Client: The target is the thiosulfate sulfurtransferase GlpE from the Bacteroidota/Chlorobiota group: MKKSPVHCRNFITVFKRKRIYTSFMILNSLYLIFIFSGCDYFFPPLSGENLPVEEASNFILKNRDNKDVVLLDIRTKREFDSVKIEGSVNLDFTMPDFPEMVSKLDKEKRYIIIDQNGIKGAMAAELLKEERFTKVHFISGGIESWIKNNLPVQK

The starting nanobody is: QVQLVEYGGGSVQAGGYLRLSCVASGSSISDYDLGWYRQAPGKERELVASIILGGRLIYADSVKGRFTISRDNAKNTVYLQMNSLKPEDTAVYYCAAAHAYDSSLDYWGQGTQVTVSS

Co-folded model of the target and the binder:
């Protein structure tokens, strides 16, 4: 699915590319119909690594049943147990085994990092990228911003 | 309470170098994750380099091999050596200290301007 709204598409395989030389006009016509639209603004990709809290909350809500989206809270266990975003899991950034635990995570999933205020979130995002994660984000202003915007938390 | 003050900003030509320092007062930085961040006009603040508790160094891809972060706990200071500067490095540079175990003890410096002319 493309970031464009309405007329999004395109799926390409290696075998399909080779066959395109022989049946190019039929497949090319069907392809052009699917891409001729302004649907990019219906399904924008996430804005970047550093997500504004409203964008993060909308994405999290829409993906609450999506097992391929992980809300990764990097605060201490004490901080996490005190207040958390529902559905988040804790991986304490301060622990010496944090890098080893990151290496065990499924790198194909999307990670939204939650910290207190965004300082450590940026550090953790860069660590995940060094470990070859490609879908890494953090909430701008961390859980503090989430709470300040009256977004729901679990105690 | 920790106060952070950045020094060493200025103007240089592309290919030049600068060394930033961030002097902390009020408490020792030994229990802090330390970082340098930068913000160009109209852009989001971004991580440049950090040294986290345990000594692990983190660098943004755009500065790897050119910038070096270091700390001197006796002087309560963190440094950023910036070599091979590019116009794209032009920004206000901020020091940040995030307490390893207590997120209520996170602090920012006031920032120092770095300008790299072509």
């Amino acid at each position: 699915m493309k970031k464009s709204p309405v007329h999004c598409r395109n799926f390409i395989t290696v075998f399909k590319r080779k066959r395109i030389y022989t049946s190019f006009m039929i497949l090319n016509s069907l392809y052009l119909i699917f891409i001729f639209s302004g649907c990019d603004y219906f399904f924008p990709p996430l804005s970047g690594e550093n997500l504004p809290v409203e964008e993060a909350s909308n994405f999290i809500l829409k993906n609450r049943d999506n097992k391929d989206v992980v809300l990764l809270d990097i605060r201490t266990k004490r901080e996490f147990d005190s207040v958390k975003i529902e559905g988040s899991v804790n991986l304490d950034f301060t622990m010496p085994d944090f890098p080893e635990m990151v290496s065990k995570l499924d790198k194909e999933k999307r990670y939204i990092i939650i910290d207190q205020n965004g300082i450590k979130g940026a550090m953790a995002a860069e660590l995940l990228k060094e470990e070859r994660f490609t879908k890494v984000h953090f909430i701008s202003g961390g859980i503090e911003s989430w709470i300040k915007n009256n977004l729901p938390v679990q105690k | 309470q920790v106060q952070l003050v950045e020094y060493g900003g200025g103007s240089v030509q592309a290919g030049g170098y600068l060394r930033l320092s961030c002097v902390a007062s009020g408490s020792s930085i030994s229990d802090y994750d330390l970082g340098w961040y930068r913000q160009a006009p109209g852009k989001e603040r971004e991580l440049v380099a950090s040294i986290i508790l345990g000594g692990r160094l983190i660098y943004a891809d755009s500065v790897k091999g050119r910038f070096t972060i270091s700390r001197d706990n006796a002087k309560n200071t963190v440094y950023l050596q910036m070599n091979s500067l590019k116009p794209e490095d032009t920004a206000v540079y901020y020091c940040a200290a995030a307490h390893a175990y207590d997120s209520s003890l996170d602090y920012w410096g006031q920032g120092t301007q770095v300008t790299v002319s072509s």

How does it sit?

Consultant: Numbering sequentially along each chain, binder D33, L47, S50 and I58 gather around target M123, while A96, A98 and W108 cover target I119. Binder R56 pairs with target E130 and E131, and CDR3 hydrogen-bonds to target E79, Q116 and N117. All structures and outcomes here are computed and would need confirming by experiment.

Client: What happens in the first trial, with S50D and I58F in CDR2 and A100G in CDR3?

Consultant: It ranks far lower than the start, with no reliable pose. Binder S50 and I58 originally lie against target M123, where charge or bulk may fit poorly, and glycine may loosen CDR3. These effects cannot be separated.

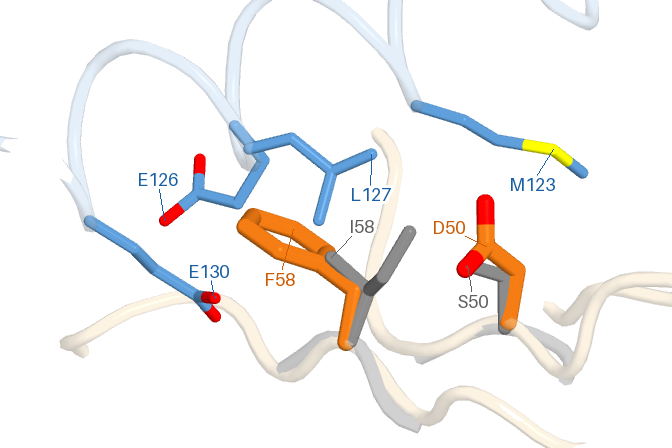
I58F and S50D overlaid on the earlier pose near target M123, E126 and L127, with old side chains gray, new ones orange and target residues blue. The close-ups each come from a single predicted structure, whose polar contacts are dashed; the text counts only contacts that most of the models share.

Client: And L34Y in CDR1, with I58P and CDR3's D106H?

Consultant: The ranking is about level, so the start remains the running best. Binder residue 34 only grazes target M123 either way. Proline trades target M123 and E126 for E130 while keeping L127, and histidine preserves the hydrogen bond to target N117.

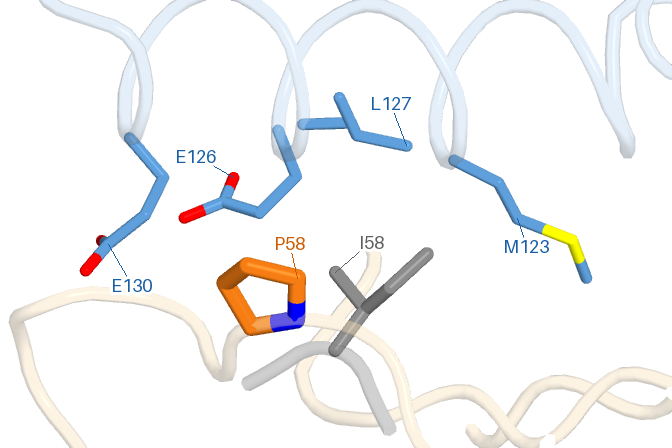
I58P beside target M123, E126, L127 and E130.

Client: What about S50P alone?

Consultant: That ranks far lower. The serine rests against target M123, whereas the proline variant cannot be placed with confidence. Proline removes a backbone hydrogen-bond donor and may distort the strand supporting this contact.

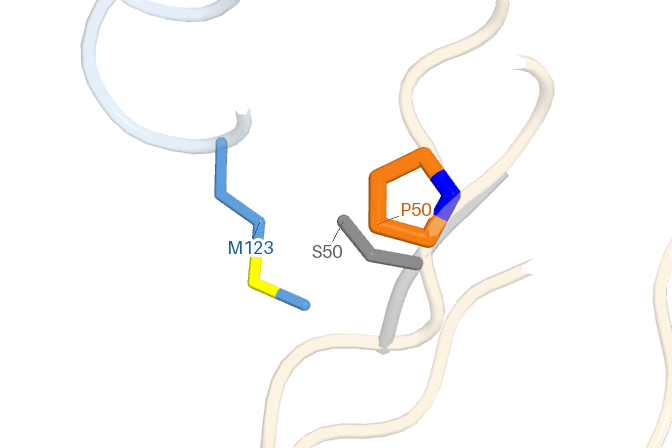
S50P beside target M123.

Client: How does A96M, at the base of CDR3, fare?

Consultant: It ranks higher and becomes the running best. Both residues touch target I119, but the longer methionine may cover that hydrophobic side chain more fully. Elsewhere, binder D33 and D61 gain salt bridges to target K120 and K129 respectively, while binder A98 loses its packing, so the benefit may not be purely local.

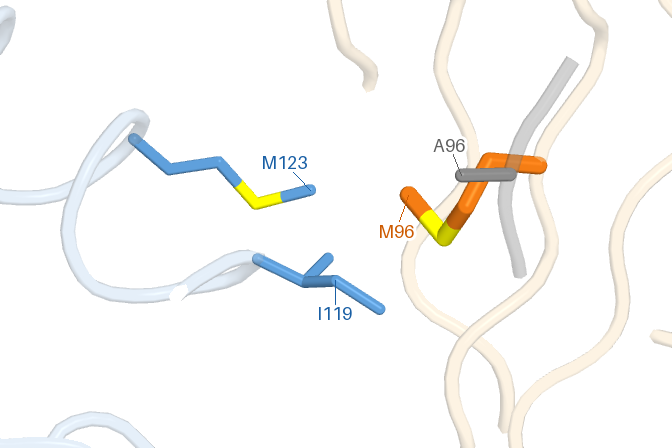
A96M with target I119 and M123.

Client: What does R56Y do in CDR2?

Consultant: The design ranks lower than the running best. Tyrosine keeps contact with target L127 and reaches P99, but gives up arginine's salt bridge to target E130. This acidic edge seems to prefer a positive partner over extra packing.

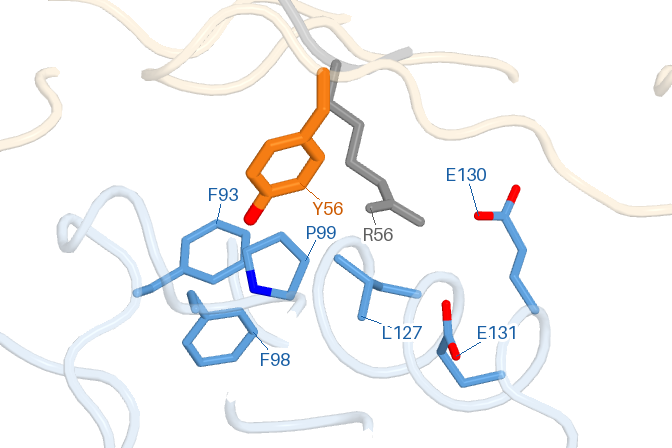
R56Y among target P99, L127, E130 and E131.

Client: And I58V, nearby?

Consultant: Its rank hardly moves, and isoleucine stays. The shorter valine lets go of target M123 but holds E126 and L127, while binder I52 picks up target L127. A little trimming appears tolerable here.

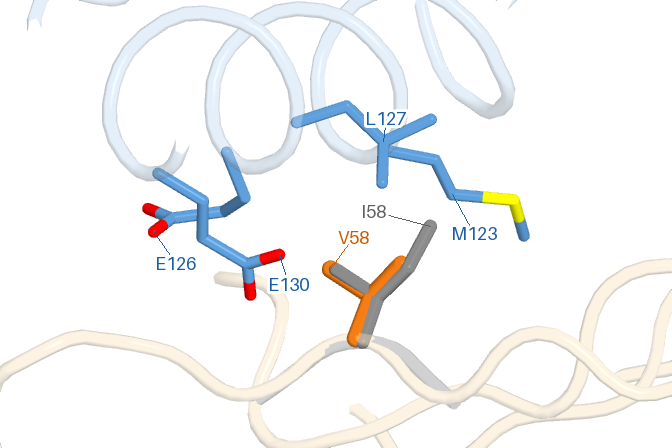
I58V facing target M123, E126 and L127.

Client: What comes of S103D in CDR3?

Consultant: This one ranks lower. Serine hydrogen-bonds to target E79, and aspartate replaces that bonding with a negative charge beside the glutamate. A new salt bridge to target K120 apparently does not compensate.

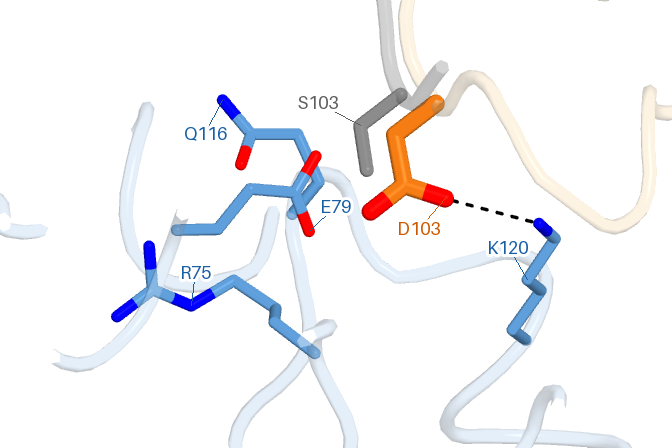
S103D with target E79, Q116 and K120.

Client: How about D33I in CDR1?

Consultant: It ranks higher, and joins A96M in the running best. Aspartate offers a salt bridge to target K120 and contact with M123; isoleucine instead nestles against target F93, K120 and M123. Binder Y37 also gains packing against target I119 and M123. The aromatic ring, methionine and lysine's hydrocarbon stem plausibly make this site better suited to a nonpolar residue.

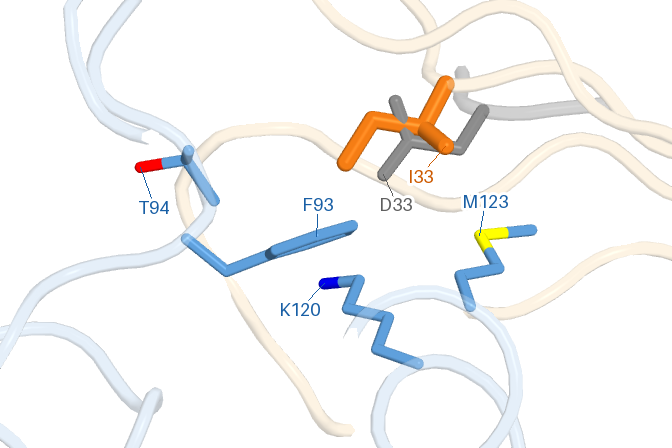
D33I among target F93, K120 and M123.

Client: Where does I52K, in CDR2, land?

Consultant: About even with the running best, so it is not kept. Isoleucine touches target F93 and P99. Lysine loses P99 but still lies along F93 and hydrogen-bonds to its backbone, which may be a fair exchange.

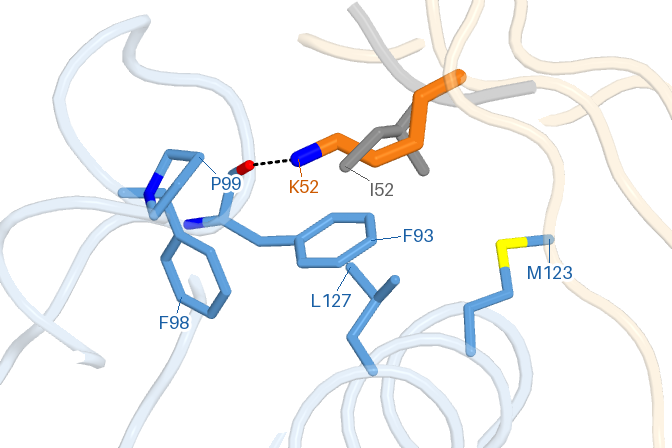
I52K near target F93, F98 and P99.

Client: What if the change is I33L?

Consultant: Leucine ranks lower here. It meets the same target residues, F93, K120 and M123, so its own contacts do not explain the drop. Binder Y37 loses packing against target I119 and M123, and binder I52 against target P99, which may matter, although CDR3 regains contacts.

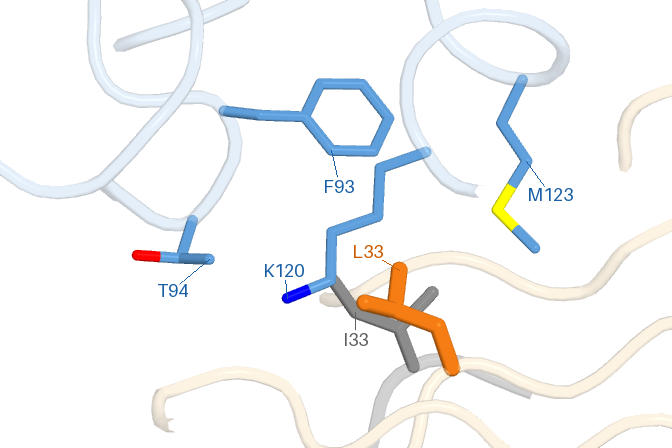
I33L with target F93, K120 and M123.

Client: And L53D and I58L in CDR2, together with S103L?

Consultant: Together they rank far lower. Binder residue 53 goes from resting on target T94 to merely brushing that loop, and residue 58 loses target E126. Leucine at 103 abandons the hydrogen bonds to target E79 for contacts with T94 and K120. Any of these losses could contribute.

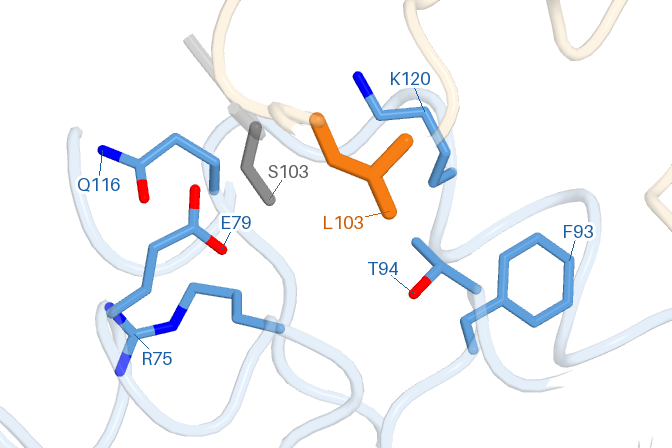
S103L among target E79, T94, Q116 and K120.

Client: What is the effect of D106G in CDR3?

Consultant: It ranks lower. Aspartate hydrogen-bonds to target N117, whereas glycine makes no lasting contact. The missing bond, perhaps with added loop flexibility, is a plausible cause, consistent with the earlier histidine variant keeping both the bond and its rank.

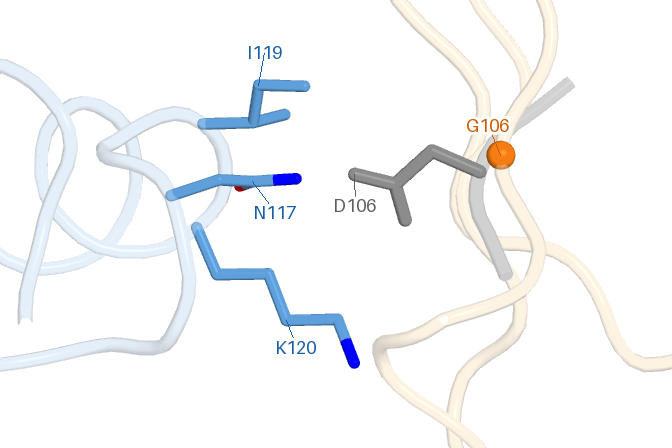
D106G near target N117, I119 and K120.

Client: How do I58Y, A100I and Y101P do across CDR2 and CDR3?

Consultant: The combination ranks far lower and yields no trustworthy pose. Beforehand, binder I58 sits on target M123, E126 and L127, binder A100 has a backbone hydrogen bond to target T94, and binder Y101 only skims the surface. Tyrosine might crowd the helix or proline bend CDR3, but no change is isolated.

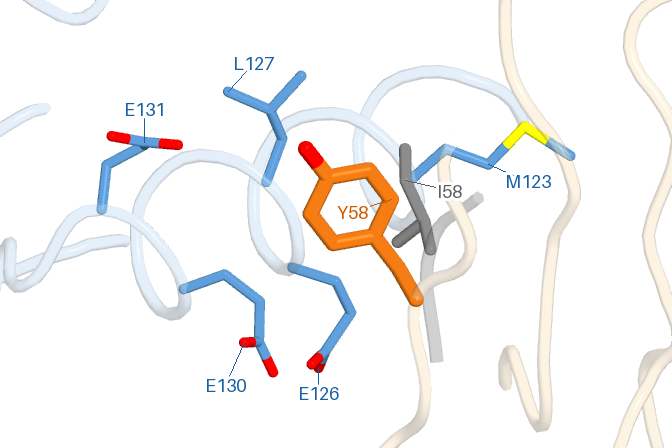
I58Y beside target M123, E126, L127 and E130.

Client: And S50R, L53I and Y101R, in the same loops?

Consultant: This variant also ranks far lower. Its placement is too uncertain to show what replaces binder S50's contact with target M123, or binder L53's with target T94. A long, charged arginine beside M123 is a suspect, though the other changes may contribute.

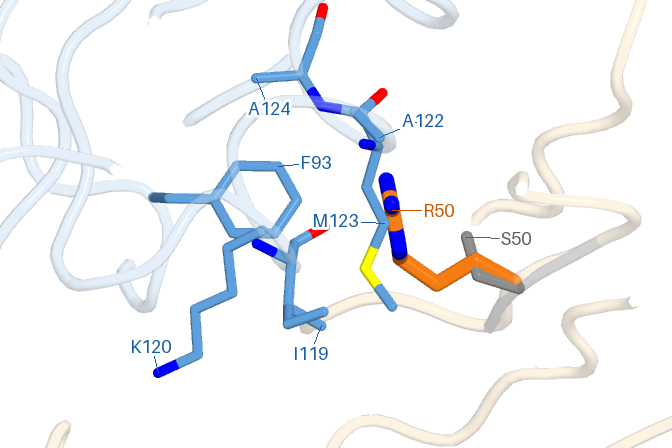
S50R overlaid on the earlier pose near target I119, A122 and M123.

Client: What about I33L, M96A and A100L together?

Consultant: They rank higher and are all carried into the running best. Binder residue 33 still meets target F93, K120 and M123, and residue 96 still meets target I119. Leucine at 100 keeps the backbone hydrogen bond to target T94 and adds packing there. Binder I52 gains target M123 and L127, and binder L53 gains target M95.

The added packing may help, but A100L is never tested alone. Since I33L by itself ranks lower and M96A undoes an earlier gain, these changes may depend on one another.

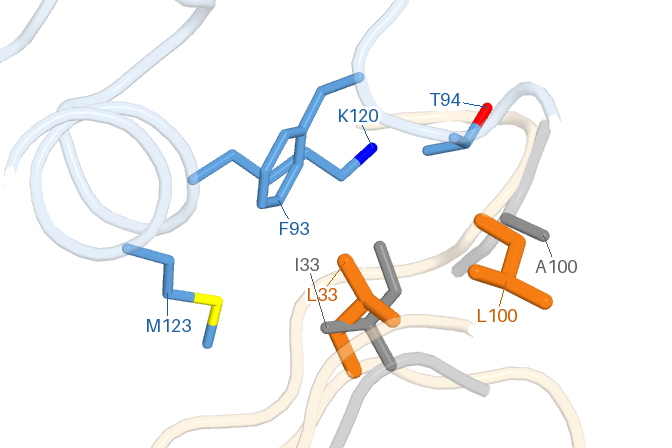
I33L and A100L with target F93, T94, K120 and M123.

Client: How does S50L fare on that design?

Consultant: It ranks far lower. Leucine touches target M123 as serine does, but binder L33, Y37 and I52 lose packing against target K120, I119 and F93 respectively. Despite new contacts elsewhere, the extra bulk seems to disturb the surrounding fit.

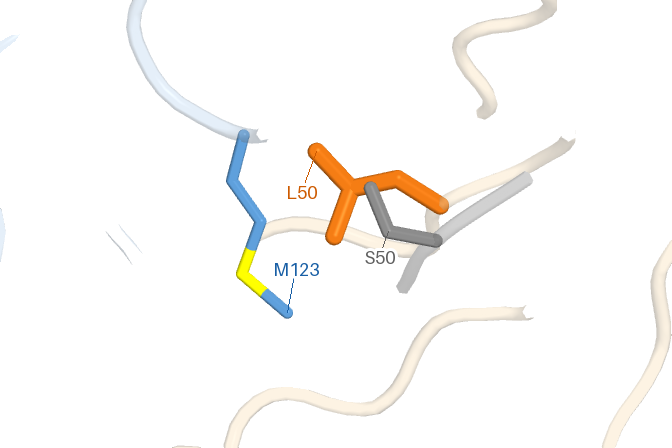
S50L against target M123.

Client: Which design is best overall?

Consultant: The one from the I33L, M96A and A100L trial. It ranks far higher than the start, with a confidently predicted interface, and its net changes are just D33L and A100L: QVQLVEYGGGSVQAGGYLRLSCVASGSSISDYLLGWYRQAPGKERELVASIILGGRLIYADSVKGRFTISRDNAKNTVYLQMNSLKPEDTAVYYCAAAHLYDSSLDYWGQGTQVTVSS

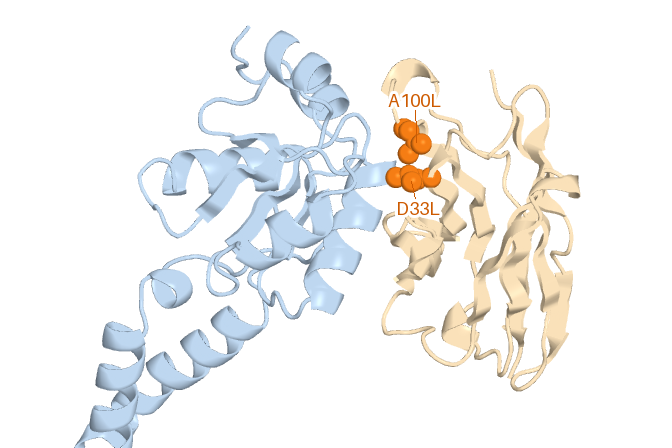
The final complex, with the target pale blue, the binder pale orange and the D33L and A100L side chains as orange spheres.

Client: So what does this target want from a binder?

Consultant: The predictions favor nonpolar cover over target F93, I119, M123 and L127, supplied by binder L33, Y37, L47, I52, I58 and W108, with L53 and L100 against the target's T94 loop. Binder positions 33 and 96 suit hydrophobic side chains, the best choice apparently depending on their neighbors.

Around that core they favor polar partners: binder R56 for target E130 and E131, binder S103 for target E79, and a hydrogen-bonding residue at binder 106 for target N117. They argue against losing the positive charge at 56, placing an acid at 103 or putting glycine at 106. Aromatics at 58 are doubtful, though seen only in combinations. Above all, they favor keeping the small serine at binder 50 against target M123, since every variant replacing it ranks far lower.